# Fitting an antibody to a basic loop on ribosomal protein mL49

How does an antibody grip a surface that offers so little grease? The site on the large ribosomal subunit protein mL49, from Agaricomycetidae, centred on a short loop of small and polar residues, flanked by strands and ringed with arginines and histidines. Such a surface presents exposed backbone and positive charge, and burying either costs contact with water that a binder has to repay.

The target sequence, which may be one domain of the protein: MTKGSRALSTSPVLASTATGHPYSVPRNSRGSLPVYTDIRNAGTRHQTLIRNIDGDPNALVKDLTKALFSDLAHVRVQVTHHRHIVISGGRFKHKIVDWLKAKGF

The starting antibody Fv, with its heavy and light variable domains: VH: QVQLQQPGAELVKPGASVKLSCKASGYTITDYFTNWVKQRPGQGLEWIGNVLPEEDMINYNEKFKNKATLTVDTSSSTAYMQLSSLTSDDSAFYYCVRSEGGYDWYWGQGTLVTVSA VL: EIVMTQAAPSVPVTPGESVSISCRSSKSLYDPDGGTDLNWFLQRPGQSPQLLIYRVSERHSGVPDRFSGSGSETAFTLRTSRVEAEDVGVYYCMQAKNDDITFGSGTKLELK

Predicted structure:
Amino acid sequence: MTKGSRALSTSPVLASTATGHPYSVPRNSRGSLPVYTDIRNAGTRHQTLIRNIDGDPNALVKDLTKALFSDLAHVRVQVTHHRHIVISGGRFKHKIVDWLKAKGF
Amino acid sequence: QVQLQQPGAELVKPGASVKLSCKASGYTITDYFTNWVKQRPGQGLEWIGNVLPEEDMINYNEKFKNKATLTVDTSSSTAYMQLSSLTSDDSAFYYCVRSEGGYDWYWGQGTLVTVSA
Amino acid sequence: EIVMTQAAPSVPVTPGESVSISCRSSKSLYDPDGGTDLNWFLQRPGQSPQLLIYRVSERHSGVPDRFSGSGSETAFTLRTSRVEAEDVGVYYCMQAKNDDITFGSGTKLELK
């Protein structure tokens, strides 16, 4: 296994895949979880984005939905572009960040 | 429970200004858009604008940019709309409306503004 | 500016009848990043408006399943099957594209 070529990545991805989950959420270049708010259409479109998921994002959708959104009929959680998750139906950035931290990310 | 309390009526003179209040309870006012909507008696709805304090966002309908000023006082959990240079065309119900996304809309009871000499 | 047109200012109905209310936009409401943010509101006599349908076809919590929405791009329909007396009022469509909320002119549903 050749690891030397990956020294270019100095990001704090220290706790990711070691958690035993079939997915990981690497932190961005500023060391933050890649969870973003996107507000459009005068607030009628309110989305939370989780970007750059490694592994199985569908498994993350299932875990996330069960943990945070099972009782919220208006919330929709979808994988986009193979590696991103879009959560529609509310402002969930802080809730999602706290939950991801609790899972070791 | 979510509530938006508005005074029932305001009687004002032409040329004056009025500041309409919308007291929010049951939620944190800074976390949601507060919208203002005009409805002349027996007529349709016109959106005036909204504010989301947490993101420092203000949106105005271009028609109302020089008529309405929207603010939120977070310490009193109260949204305000000031209407300036009042004319009879400004006589209407004015609703404050909490919104989030397309799915979460809670309307106040409205304030009837009457502009009369 | 996107103009929302509801061609019928009123629709007289008999209880139990199915009815459709149309709404057209002057420009496409399609957004490839998030779909279409088209809402329907009902204002019953003497009351504030209330949300019925959001994102073209999603029923708001507590709205009876006899209400449904459909449409795409510029043409949208609210349908209610088996009209009841509580359905009387004015129905408004609403769009918010480009941070500019506009309402349709309204369609009054009234009993014959």

All structures and binding outcomes here came from a structure prediction model, and nothing was measured in the lab. Antibody residues carry the prefix H: for the heavy chain or L: for the light, and are numbered sequentially along each chain, without an antibody numbering scheme. Target residues have no prefix, so H74 is a target histidine. Each mutant was made from the best design so far and compared with it.

## CDR-H3 beside R91

The first change, E to Q at position 100 of the heavy chain, gave a far better predicted binder. H:E100 had rested against H46 and G90 and formed a hydrogen bond to the backbone of R91. H:Q100 kept that bond and the G90 contact, but leaned on R91 in place of H46. Nearby, H:D31 settled against R91 and H:W105 against T44, while H:Y103 lost its hold on G89 and G90.

The glutamate had made no salt bridge, so a neutral amide probably did the same job at a lower cost in shed water. This mutant became the best design so far.

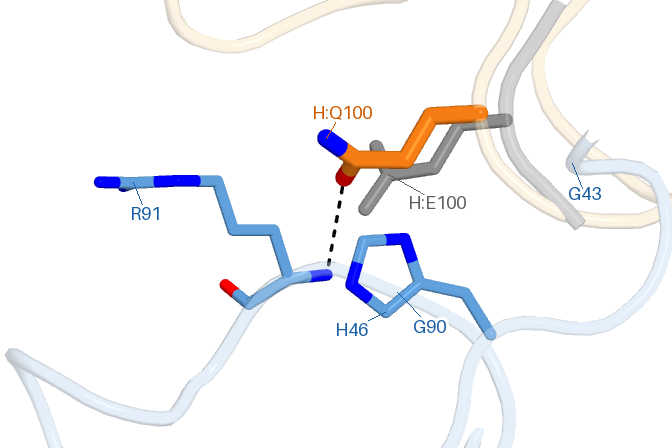
E to Q at H:100, with the old side chain in gray, the new one in orange and target residues G43, H46, G90 and R91 in blue. Only one of the repeated predictions is pictured each time, with dashes for its possible hydrogen bonds; the discussion ignores those that don't recur across predictions.

## The light chain facing H74 and N41

With Y to F at position 54 of the light chain, predicted affinity held about level. This framework tyrosine had only grazed H74, and phenylalanine sat more fully against it. The hydroxyl seemed dispensable, but the closer contact brought no clear benefit, and the tyrosine stayed.

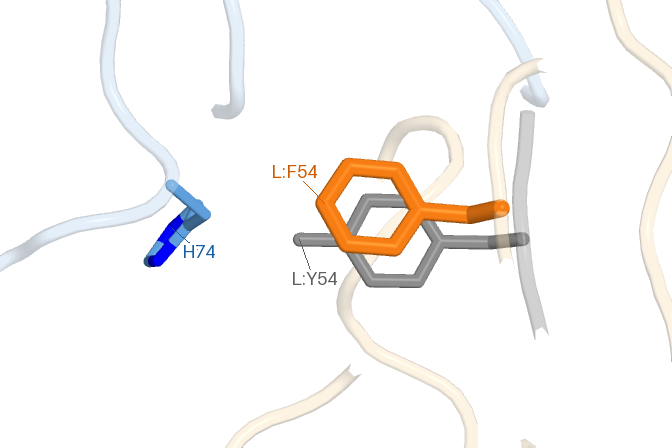
Y to F at L:54, shown with target H74.

Changing D to Q at position 37 of the light chain made predicted affinity fall steeply. L:D37, in CDR-L1, had been hydrogen-bonded to N41. The mutant could not be placed on the target with confidence, so there were no reliable new contacts to read. Glutamine is both longer and uncharged, and either difference might have mattered.

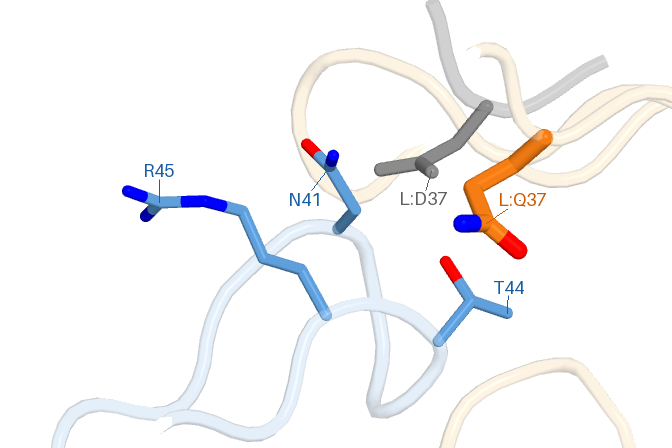
D to Q at L:37, with target N41, T44 and R45.

## CDR-H3 along the central loop

The mutant with G to N at position 101 of the heavy chain was a poorer predicted binder. H:G101 had paired backbone to backbone with G43. Asparagine preserved that hydrogen bond and reached on to H46 and G89, touching both and bonding to their backbones, while L:D37 picked up T44. However, H:Q100 lost its contact with G90 and its bond to R91. Making room for a side chain apparently disturbed the loop more than the new bonds were worth.

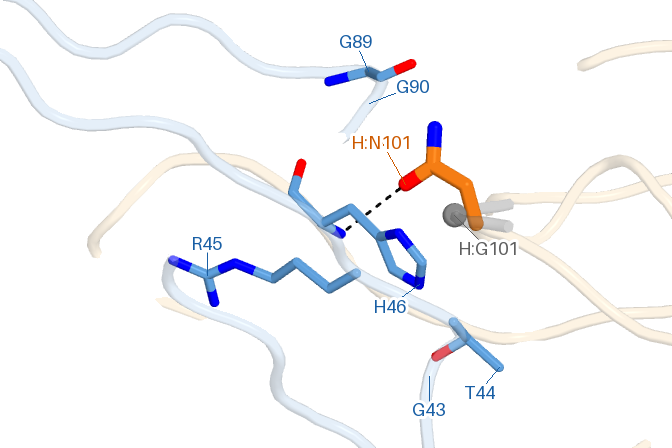
G to N at H:101, among target residues G43 to H46, G89 and G90.

Next door, G to D at position 102 of the heavy chain raised predicted affinity sharply. The contacts did not explain why: aspartate made the same backbone hydrogen bond with T44 that glycine had, and L:D37 lost its bond to N41. Perhaps the side chain limited the loop's flexibility, or its negative charge suited the basic surroundings without forming a specific pair. H:D102 joined H:Q100 in the best design so far.

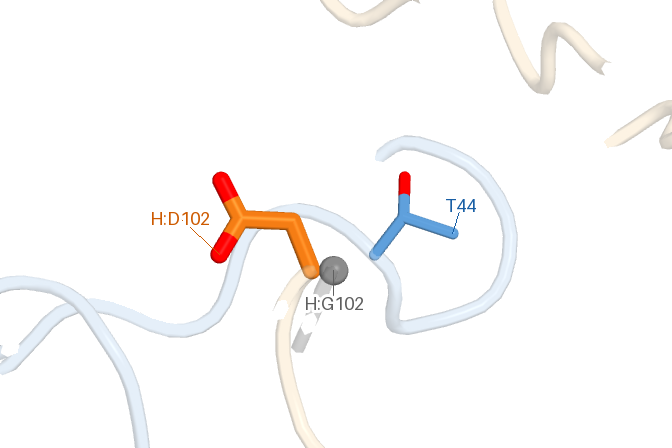
G to D at H:102, beside target T44.

## The light chain near H74 and R76

Y to R at position 54 of the light chain produced a far poorer predicted binder. In the best design so far, the tyrosine ring now lay against H74, whereas arginine found no lasting contact with the target. Its neighbor L:R55 also lost a hydrogen bond to the H74 backbone, although L:D37 regained N41. A flexible, charged chain was probably a poor substitute for a flat ring against the histidine.

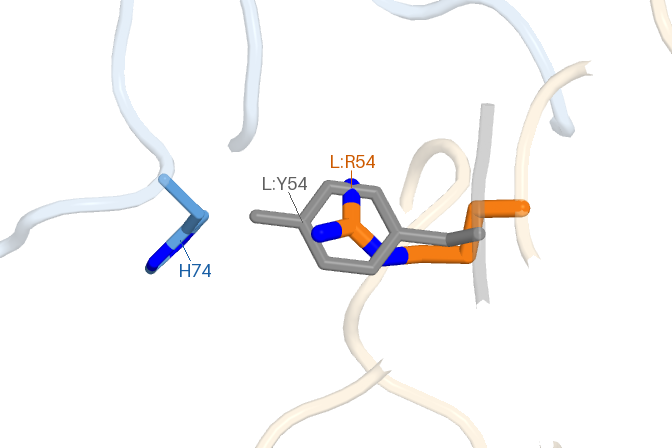
Y to R at L:54, shown with target H74.

Predicted affinity rose with G to Y at position 34 of the light chain. This CDR-L1 glycine had only brushed R45. Tyrosine lay against both R45 and Q47, and its backbone formed a hydrogen bond to R76. Across the interface, H:E54 came into contact with R91.

An aromatic ring can cover the long, partly nonpolar side chains of arginine and glutamine, so it likely put open space next to this strand to use. L:Y34 was carried forward in the best design so far.

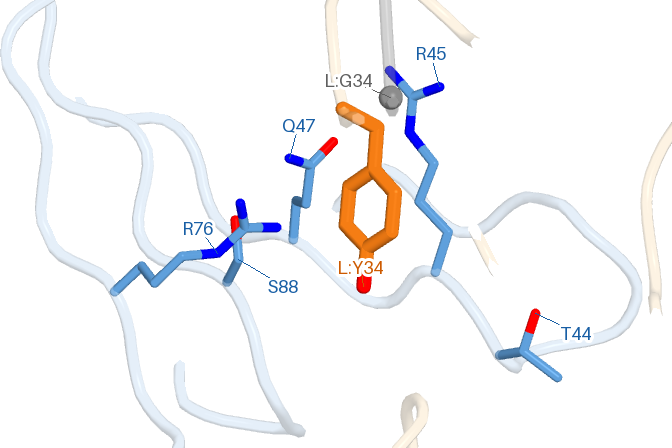
G to Y at L:34, with target T44, R45, Q47, R76 and S88.

## The stretch from N41 to H46

G to D at position 101 of the heavy chain sent predicted affinity far down. Aspartate retained glycine's backbone bond with G43, added hydrogen bonding with H46, and pressed against H46 and G89. H:F33 and H:Q100 also met H46, and H:D102 met T44, but H:D31 slipped from R91 and L:R55 from R76. As with asparagine, extra local contacts came with losses elsewhere, suggesting that the side chain shifted the fit. Burying a charge may have added to the cost.

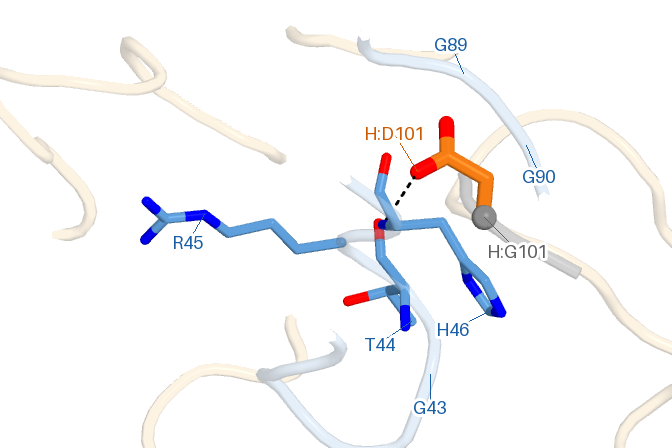
G to D at H:101, among target residues G43 to H46, G89 and G90.

The mutant carrying D to R at position 37 of the light chain was a much poorer predicted binder. By this stage the aspartate was hydrogen-bonded to T44. Arginine bonded to both N41 and T44, but brought its positive charge close to R45. The heavy chain's contacts shifted too: H:F33 traded A42 for H46, and H:E55 took over a salt bridge with R91 from H:D31. Repulsion and extra length plausibly outweighed the added hydrogen bonding.

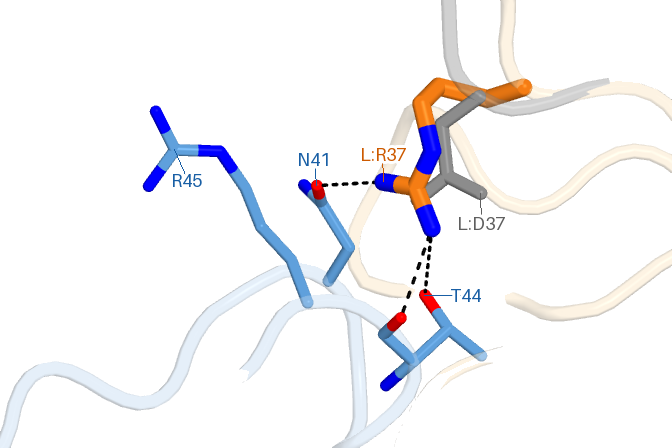
D to R at L:37, with target N41, T44 and R45.

For G to V at position 101 of the heavy chain, predicted affinity fell a long way. Valine touched H46 and G90, but glycine's backbone bond with G43 was gone. H:Q100 lost G90 and its bond to R91, and H:E54 lost contact with R91, while H:Y103 gained hydrogen bonds to H74 and G89.

Neutral polar, acidic and hydrophobic side chains had now all fared worse here. The simplest inference was that this position needed glycine's small size or its unusual backbone freedom.

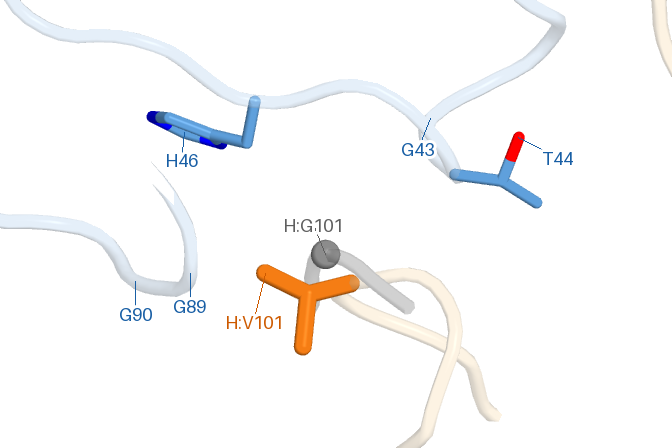
G to V at H:101, with target G43, T44, H46, G89 and G90.

## CDR-H1 between I39 and R91

F to L at position 33 of the heavy chain yielded a poorer predicted binder. The phenylalanine had spanned I39, A42 and G43, one of the site's few nonpolar patches. Leucine reached only G43. Being hydrophobic was evidently not enough, and the breadth of the ring seemed to matter.

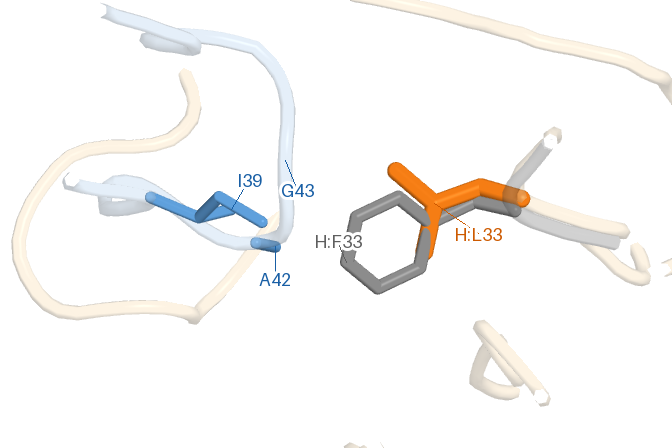
F to L at H:33, with target I39, A42 and G43.

After D to N at position 31 of the heavy chain, predicted affinity was essentially unchanged. Aspartate had both touched R91 and formed a salt bridge with it, and asparagine kept only the touch. That charge pair seemed to contribute little, perhaps because water competed for it or because other acidic residues lay near R91. The aspartate was retained.

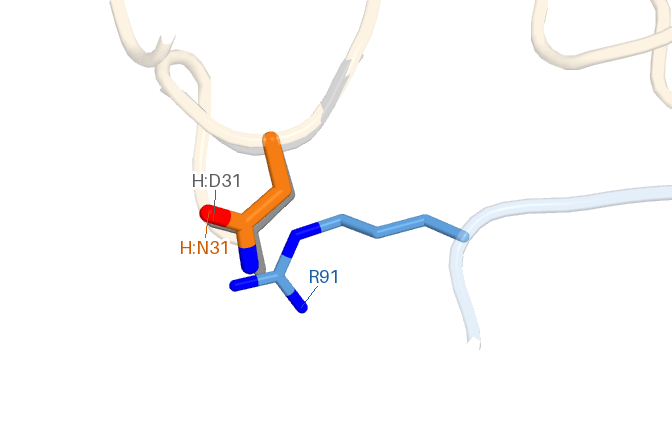
D to N at H:31, beside target R91.

## CDR-L3 around N41 and A42

A large fall in predicted affinity followed D to Y at position 99 of the light chain. L:D99 had sat against A42 and hydrogen-bonded to the backbone of N41 and A42. Tyrosine lost those bonds and hardly reached A42, and H:F33 came away from A42 as well. A compact carboxylate is well suited to accepting hydrogen bonds from exposed backbone NH groups, a role that a bulky ring probably could not fill.

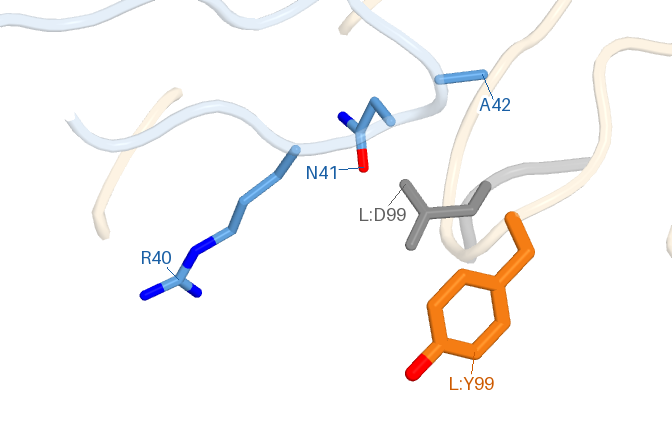
D to Y at L:99, with target R40, N41 and A42.

With A to I at position 96 of the light chain, the antibody became a far poorer predicted binder. Alanine had nestled against N41 and T44. The modelled complex with isoleucine was too uncertain to interpret, though a branched side chain may simply have been too large for a space that a methyl group already filled.

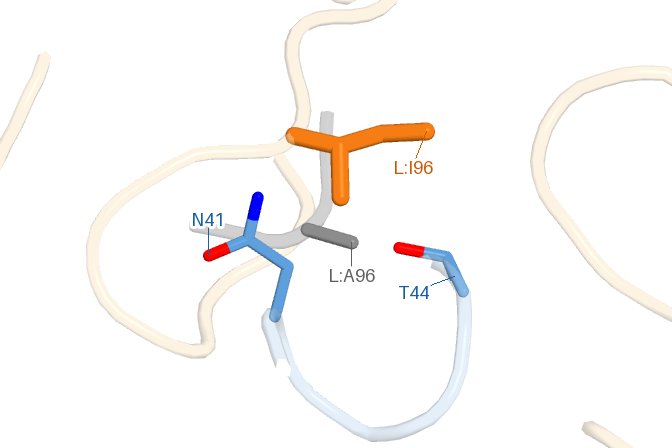
A to I at L:96, with target N41 and T44.

## The light chain at H74 and T44

Predicted affinity dropped heavily with Y to E at position 54 of the light chain. The tyrosine had rested on H74, and the glutamate mutant gave no trustworthy binding arrangement. Since phenylalanine was tolerated and neither charged residue was, the aromatic ring looked like the useful feature here.

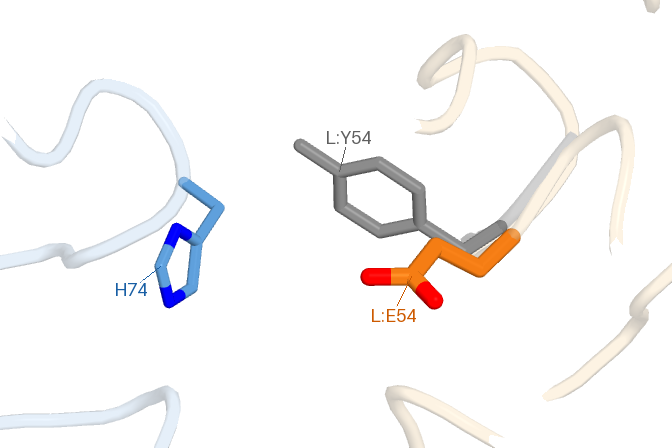
Y to E at L:54, with the mutant laid onto the earlier design's pose beside target H74.

D to T at position 37 of the light chain made for a much poorer predicted binder. Where aspartate had hydrogen-bonded to T44, threonine made only glancing contact. L:Y34 picked up S88, but H:D31 lost its contact and salt bridge with R91, and H:F33 lost A42. Glutamine, arginine and threonine had all removed the negative charge near R45 and altered the side chain's shape, so a short acid seemed the best match, although charge and geometry could not be separated.

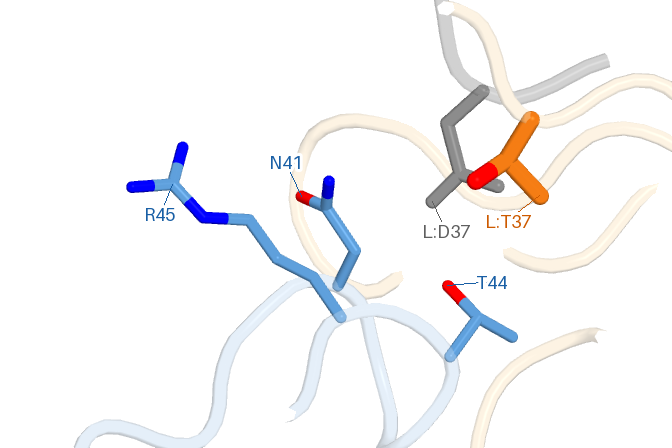
D to T at L:37, with target N41, T44 and R45.

## The whole interface

The best design overall combined E to Q at H:100, G to D at H:102 and G to Y at L:34. It was a far better predicted binder than the starting antibody, and its interface was modelled with confidence.

Its sequence: VH: QVQLQQPGAELVKPGASVKLSCKASGYTITDYFTNWVKQRPGQGLEWIGNVLPEEDMINYNEKFKNKATLTVDTSSSTAYMQLSSLTSDDSAFYYCVRSQGDYDWYWGQGTLVTVSA VL: EIVMTQAAPSVPVTPGESVSISCRSSKSLYDPDYGTDLNWFLQRPGQSPQLLIYRVSERHSGVPDRFSGSGSETAFTLRTSRVEAEDVGVYYCMQAKNDDITFGSGTKLELK

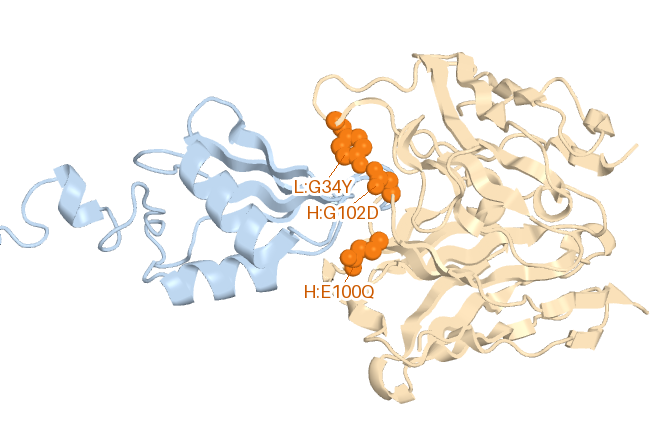
The whole final complex, with the target in pale blue, the antibody in pale orange and the side chains that differ from the start as orange spheres.

The predictions favored a close fit around the target loop from N41 to T44. That meant glycine at H:101 and aspartate at H:102 to pair with its backbone, a small alanine at L:96, and short acids at L:37 and L:99 for hydrogen bonding. H:W47, H:N50 and L:I101 also surrounded A42, but were never varied.

Around that loop, the predictions favored aromatic rings: phenylalanine at H:33 over I39, A42 and G43, tyrosine at L:34 against R45 and Q47, and tyrosine or phenylalanine at L:54 beside H74. Near R91, neutral glutamine was preferred to glutamate at H:100, and either aspartate or asparagine served at H:31.

The changes to avoid, by these predictions, were a side chain at H:101, added bulk at L:96 or L:99, a smaller residue in place of the H:33 ring, a charge in place of the L:54 ring, and loss of the aspartate at L:37. Basic as this surface was, acids were favored only at particular positions, and extra contacts were no guarantee of higher predicted affinity.